Biochemist: The target is a RiboL-PSP-HEPN domain-containing protein from Gammaproteobacteria.

Target sequence: MKTSVRGGFETITFAYMNIGATHMLELAEYSEEGQLYNVISCIIFSAFTLEAYFNHLGSLRHDDWSKVERKLPKLKKYKKFCDELGITPDFNKRPYKSVVSVFKFRDTMAHGKTSTDEIQMEIEVELGNINHFSVGPTWKDFATLKNAKVALNDIQQVIKELHLAAGLEDNPFSSSGSGLLAVQM

Starting minibinder: FTITDDGGIKTVTVRWHIDAGEDLVLRVVAPLTVPDDDGDEIDVTLTIDITYNAATGRLTIDIDIEQ

Predicted starting complex, target first:
């Protein structure tokens, strides 16, 4: 029997990245076991959620997005949509500060190198006081449970703001995909 | 689902949405009358199973035609 099958299948990548970020945060909150790496993963997935959403929104708004997106840095994608949608982000304040922070963290991890941190200092030590300080690259100072929670919450807020301003549904995170199948006999 | 008929050519169309983080199990059963290889009309049952496993992220489609 001659049978023709055709279909279209949508995968919403930013929804998968958001589910991943949320799961990493839950693991980091549950246990100190491997907490650093769950925190790192949450922040990286948060950055991936943002960029995947920008490409989602860009493809809905611009016919030529597949050509443009390869040439456009992720923060410029965000600024482009803000201009189009009448949003004036203050990058010194939440939630917009987190857009810059997660992208910087993601870039630091992707381009990470072996680093050496040296200290040379004179301190005044008082009897009975504990003098404590830590060393290490700046990205470890950012990779905290508190900052991961803030980052994920803020990037979700940024995405919801863009989505609403674009006239789209109330909850961009409700679906991870859809499909259509036609069977012709 | 829908069934359309264009000059005896039957088309069964199925649409679905996947709620974030949730499984999907969708079965469509469509009785159809279609021509066989000799041009004679036969009654068949088209079964389409669409399954999404949220734990693995795997979407599978099974198509079965039985007389």
């Amino acid at each position: 029997m001659k049978t023709s099958v055709r279909g279209g299948f949508e995968t919403i990548t930013f929804a998968y990245m958001n589910i991943g970020a949320t799961h990493m945060l839950e693991l980091a909150e549950y246990s100190e076991e491997g907490q650093l790496y769950n925190v790192i993963s949450c922040i990286i997935f948060s950055a991936f959620t943002l960029e995947a959403y920008f490409n989602h929104l860009g493809s809905l708004r611009h016919d030529d997005w597949s050509k443009v997106e390869r040439k456009l840095p992720k923060l410029k994608k965000y600024k482009k949509f803000c201009d189009e949608l009448g949003i004036t982000p203050d990058f010194n304040k939440r939630p917009y500060k987190s857009v810059v922070s997660v992208f910087k963290f993601r870039d630091t991890m992707a381009h990470g190198k072996t680093s050496t941190d040296e200290i040379q200092m004179e301190i005044e030590v008082e009897l009975g006081n504990i003098n404590h300080f830590s060393v290490g690259p700046t990205w470890k100072d950012f990779a905290t449970l508190k900052n991961a929670k803030v980052a994920l919450n803020d990037i979700q807020q940024v995405i919801k703001e863009l989505h609403l301003a674009a006239g789209l549904e109330d909850n961009p995170f409700s679906s991870s995909g859809s499909g259509l199948l036609a069977v012709q006999m | 689902f829908t069934i359309t008929d264009d000059g005896g050519i039957k088309t069964v169309t199925v649409r679905w949405h996947i709620d974030a983080g949730e499984d999907l199990v969708l079965r469509v059963v469509a009785p159809l009358t279609v021509p066989d290889d000799d041009g004679d009309e036969i009654d068949v049952t088209l079964t389409i199973d669409i399954t999404y496993n949220a734990a693995t992220g795997r979407l599978t489609i099974d198509i079965d035609i039985e007389q």

Structural biologist: All the structures and binding effects here are computed, not measured.

Biochemist: Consider mutating the binder from I to W at position 9, V to A at 14, D to N at 19 and L to G at 46. Does that raise, lower or preserve binding?

Structural biologist: It lowers predicted binding, and no reliable complex emerges. Originally, binder V14 pairs its backbone with target L181, and binder L46 rests against target V183 and M185. Shrinking both may hollow out the interface, though no single mutation can be blamed.

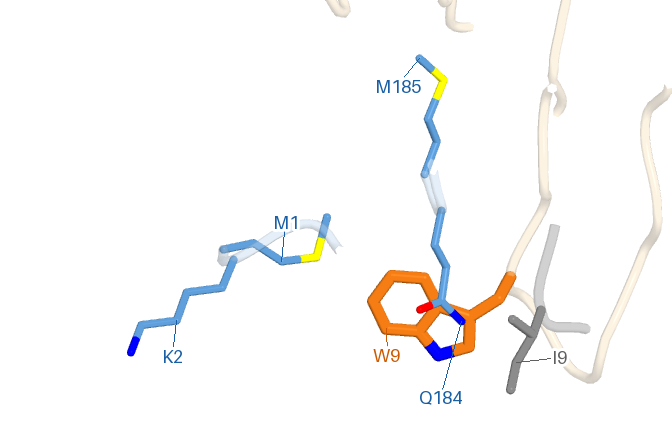
I to W at position 9 near target Q184 and M185, with the old side chain gray, the new one orange and target residues blue. Only one of the repeated predictions is pictured each time, with dashes for its possible hydrogen bonds; the description keeps to bonds found in a majority of the models.

Biochemist: Do K to R at position 10 and I to N at 18 reduce affinity?

Structural biologist: Yes, predicted affinity decreases, and the placement becomes uncertain. Binder K10 hydrogen-bonds through its backbone to target M185, as I18 does to target S175, S176 and G177. Asparagine favors strands less than isoleucine, which might unsettle that pairing.

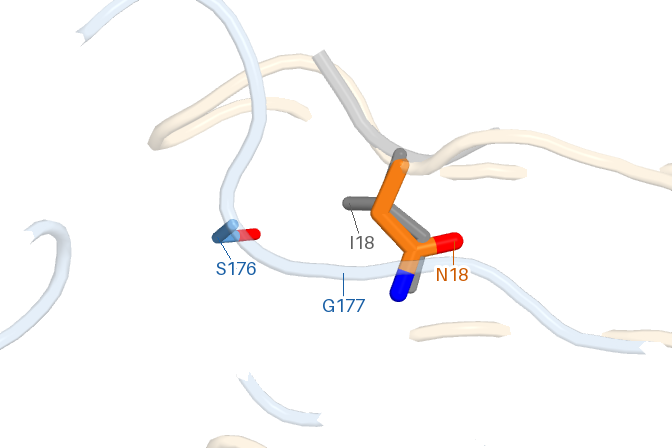
I to N at position 18, beside target S176 and G177.

Biochemist: True or false: with W to L at position 16 and G to M at 21, the binder holds less well than the best design so far.

Structural biologist: True in the prediction, which finds no dependable arrangement. Binder G21 only grazes target I19, but W16 lies against target F9, G179, L180 and L181. Leucine probably cannot cover as much as that broad ring.

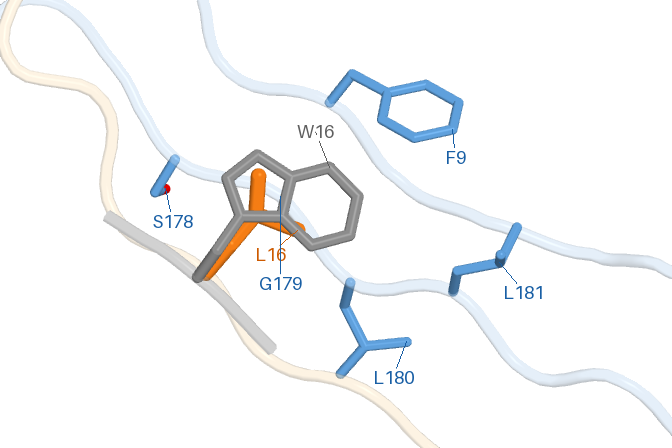
W to L at position 16, overlaid on the earlier pose, with target F9 and G179 to L181.

Biochemist: What are G to A at position 8 and R to Q at 15 likely to do?

Structural biologist: Likely nothing to predicted binding, so neither is kept. Binder position 8 still just brushes target M185. Glutamine leans on target L180 as arginine does, suggesting that this contact needs no charge.

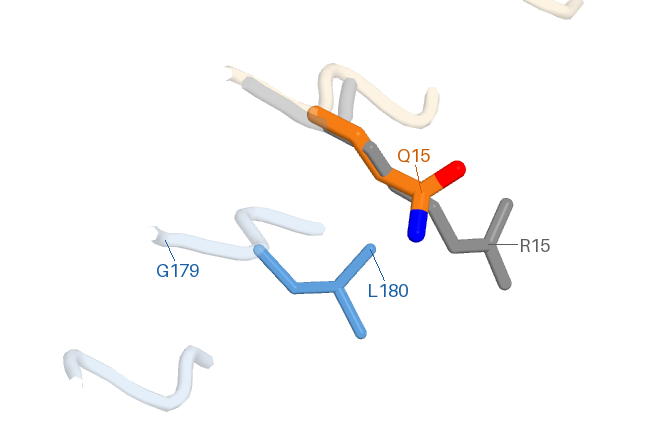
R to Q at position 15, with target G179 and L180.

Biochemist: Would you expect I to V at position 9 and H to Y at 17 to loosen the hold?

Structural biologist: No, the modelled hold is about unchanged. Valine retains the contact with target Q184. Tyrosine settles against target S178, which histidine hardly reaches, without evident benefit. The starting design stays.

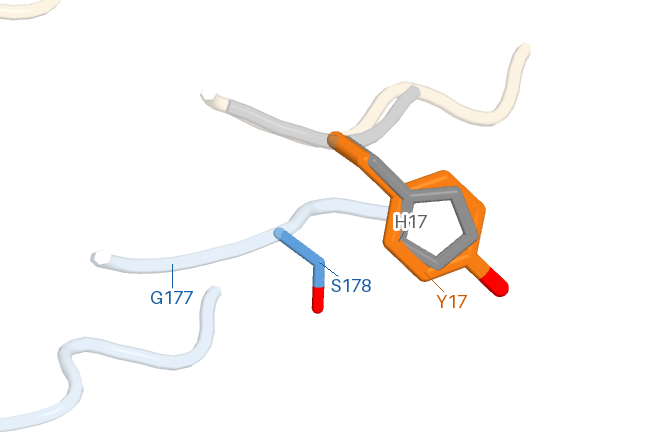
H to Y at position 17, with target G177 and S178.

Biochemist: Consider T to L at position 11, V to N at 14, W to Y at 16 and I to Y at 42. Which way does binding go?

Structural biologist: Down, by prediction, with no trustworthy complex. Leucine cannot reproduce binder T11's side-chain hydrogen bonding, relevant beside target Q184, and binder I42's contact with target M1 is also at stake. V14 and W16 change too, so the cause is unresolved.

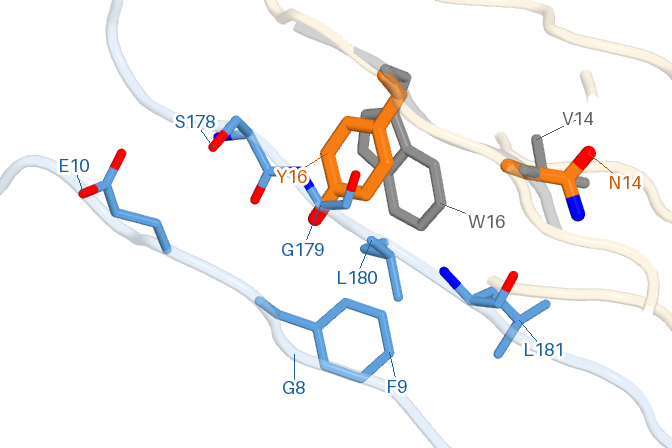
W to Y at position 16 and V to N at 14, overlaid on the earlier pose, near target F9 and G179 to L181.

Biochemist: Do I to K at position 9 and T to I at 13 reduce affinity?

Structural biologist: No, predicted affinity increases greatly, and this becomes the best design so far. Position 9 still lies against target Q184 and position 13 against target L180, while binder I48 gains contact with target V183. Isoleucine may suit the greasy L180 better than threonine, but such similar contacts hardly explain so large a gain.

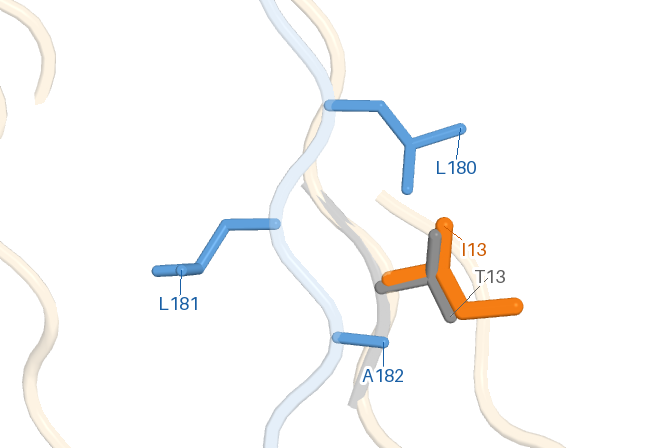
T to I at position 13, with target L180, L181 and A182.

Biochemist: True or false: adding H to N at position 17, E to K at 22, Y to F at 52 and L to Q at 59 weakens binding.

Structural biologist: False; predicted binding improves, and all four are carried forward. Binder N17 trades histidine's packing on target S178 for a hydrogen bond to target S175, a natural partner for an amide. That may help, though it isn't isolated. Binder F52 loses tyrosine's hydrogen bond to target Y16, position 22 stays clear, and position 59 still skims target F9. Binder I13 and I48 ease off target L180 and V183, respectively.

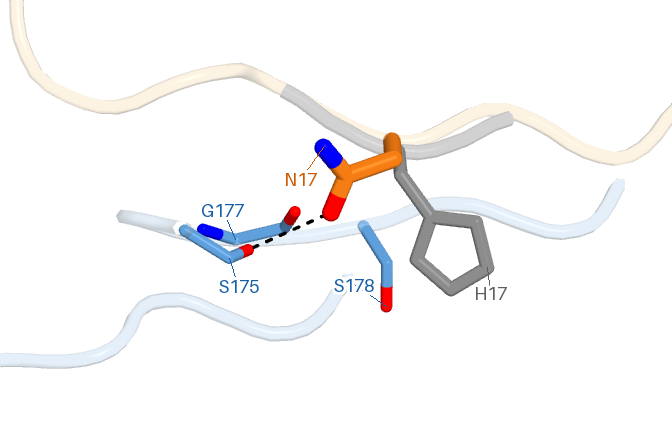
H to N at position 17, with target S175, G177 and S178.

Biochemist: What's likely with T to S at position 2, D to E at 5, D to E at 19 and L to V at 46?

Structural biologist: Little predicted change, so none is kept. Binder positions 2 and 5 make no lasting contact, and 19 remains peripheral. V46 no longer reaches target V183 but keeps target M185, so a smaller hydrophobic residue seems tolerable.

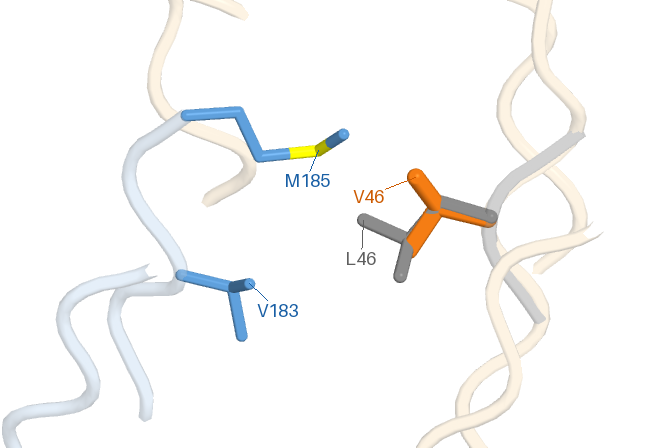
L to V at position 46, with target V183 and M185.

Biochemist: Would you expect N to L at position 17, D to N at 19, L to M at 46 and I to D at 63 to loosen the hold?

Structural biologist: Yes, the modelled hold loosens sharply. Methionine preserves position 46's contacts, but L17 forfeits the hydrogen bond to target S175, and D63 gives up isoleucine's packing on target V5. Binder I48 and I61 also leave target L181. A charge among these nonpolar residues is plausibly costly.

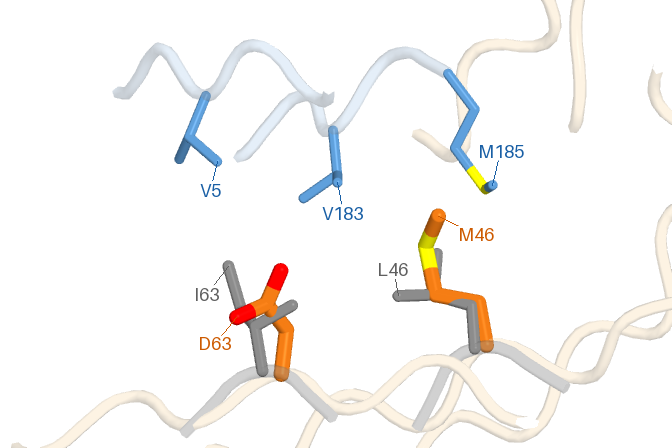
L to M at position 46 and I to D at 63, with target V5, V183 and M185.

Biochemist: Consider R to A at position 15 and Q to Y at 59. Is binding raised, lowered or preserved?

Structural biologist: Greatly lowered, in the prediction. Tyrosine gains packing on target F9, but alanine scarcely reaches target L180, and binder I48 and I61 again leave target L181. Since glutamine was tolerated at 15, length may matter there, though the tyrosine could equally be disruptive.

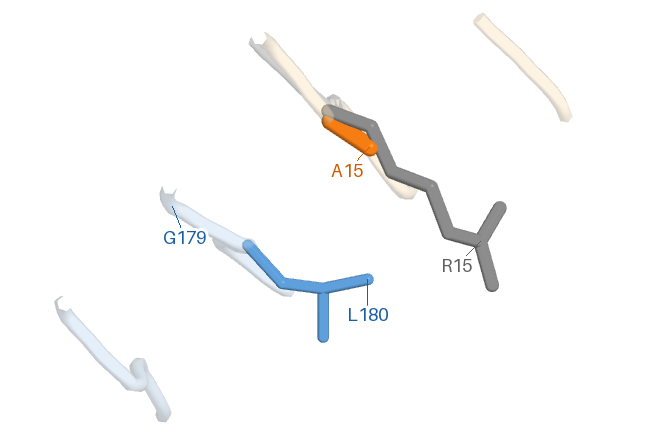
R to A at position 15, with target G179 and L180.

Biochemist: Do T to I at position 11, V to K at 12, R to K at 15 and V to A at 44 reduce affinity?

Structural biologist: Yes, computed affinity drops steeply. Binder I11 loses the hydrogen bond to target Q184 and leans on target A182 instead. K12 keeps its backbone bond to target V183 but brings a charge near the nonpolar target M185, a possible mismatch. K15 still meets target L180, while A44 loses valine's faint contacts. Binder V34 and I42 lose their packing on target M185 and M1, respectively.

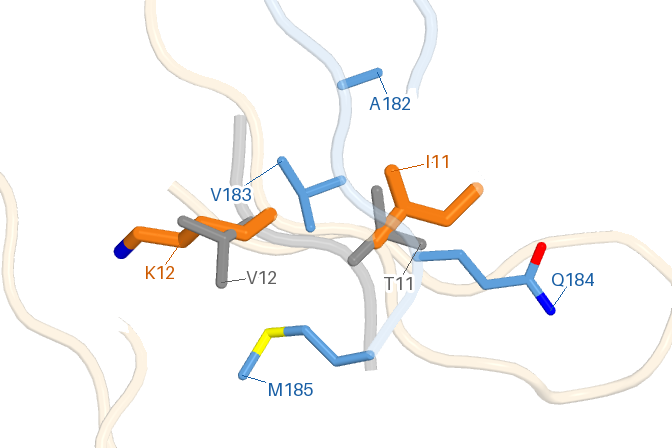
T to I at position 11 and V to K at 12, with target A182 to M185.

Biochemist: True or false: T to D at position 11, I to V at 18, D to E at 19 and I to L at 63 leave it binding less well.

Structural biologist: True, as modelled. Yet binder D11 still hydrogen-bonds to target Q184, V18 keeps isoleucine's backbone bonds, and E19 stays marginal. L63 shifts from target V5 to V183, which may matter, but the contacts give no clear explanation.

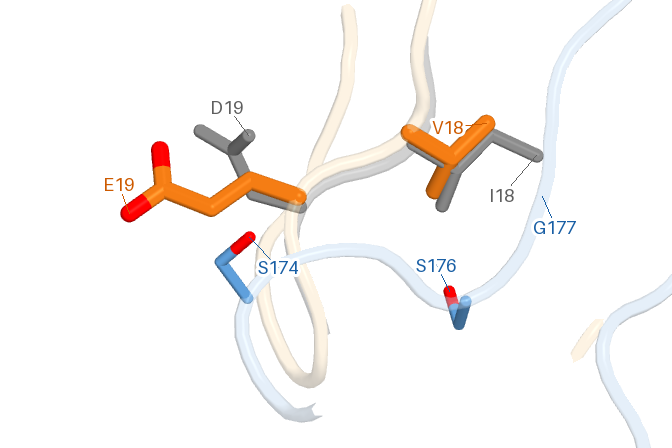
I to V at position 18 and D to E at 19, with target S174, S176 and G177.

Biochemist: What are I to D at position 18, A to G at 20, V to N at 34 and Q to K at 59 likely to do?

Structural biologist: Likely diminish predicted binding a great deal. Binder D18 and N17 lose hydrogen bonds to target S175, and G20 loses alanine's backbone bond to target S174. Aspartate and glycine favor strands poorly, so this end may fray. N34 swaps packing on target M1 and M185 for a hydrogen bond to M185's backbone, and K59 drifts from target F9.

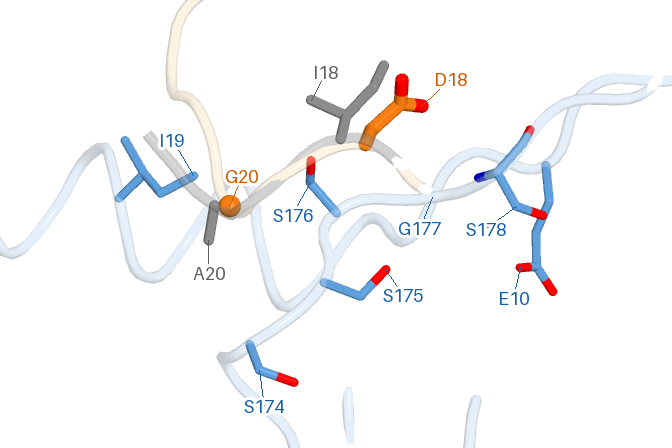
I to D at position 18 and A to G at 20, with target I19 and S174 to G177.

Biochemist: Would you expect I to V at position 3 and D to E at 19 to loosen the hold?

Structural biologist: No, the predicted hold is about the same, so neither is adopted. Binder position 3 has no stable target contact, and either acid at 19 merely grazes target S174 and S176.

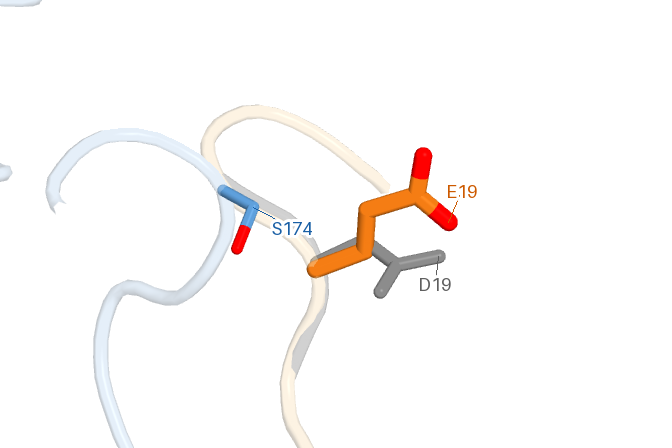
D to E at position 19, beside target S174.

Biochemist: Consider K to R at position 9, I to E at 13, A to V at 20 and D to P at 37. What happens to binding?

Structural biologist: It is predicted to fall, despite added contacts. Binder R9 gains a hydrogen bond to target Q184, and V20 extends its packing to target I19, S174 and S176. However, E13 sets a charge against the hydrophobic target L180, perhaps unfavorably. P37 loses light contact with target M1 and K2, and binder I61 leaves target L181.

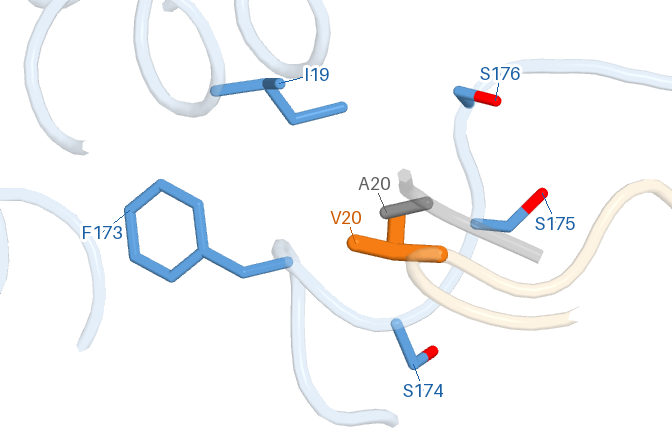
A to V at position 20, with target I19 and F173 to S176.

Biochemist: Which design is best overall?

Structural biologist: The one with I to K at position 9, T to I at 13, H to N at 17, E to K at 22, Y to F at 52 and L to Q at 59. Its interface is confidently modelled, and its predicted binding far exceeds the starting design's.

Final sequence: FTITDDGGKKTVIVRWNIDAGKDLVLRVVAPLTVPDDDGDEIDVTLTIDITFNAATGRQTIDIDIEQ

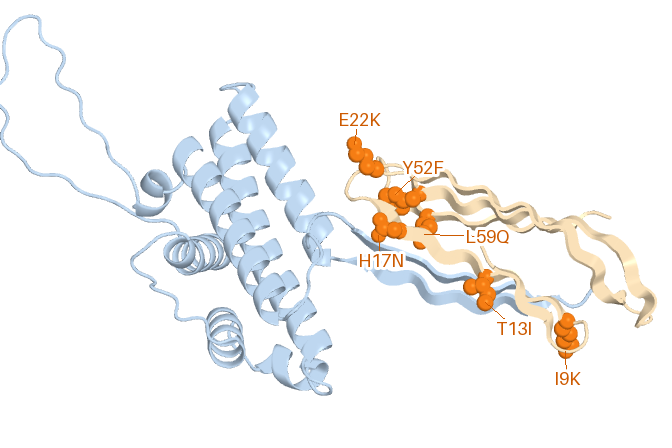
The final complex, with the target pale blue, the binder pale orange and side chains that differ from the start as orange spheres.

Biochemist: So what does this target want?

Structural biologist: The predictions favor a binder strand paired along target S174 to M185, through backbone bonds from positions 10, 12, 14, 16, 18 and 20. They favor valine at 12 and 14, tryptophan at 16 against target F9, isoleucine at 18 and alanine at 20. Between those, they favor lysine at 9 together with isoleucine at 13, threonine at 11 for target Q184, a long side chain at 15 for target L180, and asparagine at 17 for target S175. Hydrophobic binder residues at 34, 42, 46, 48, 61, 63 and 65 cover target M1, V5, F9, L181, V183 and M185.

They disfavor charged or polar replacements in that nonpolar layer, shrinking W16, and strand-weakening residues along the paired edge, although those lessons come from combined mutations. Extra contacts alone do not ensure better predicted binding.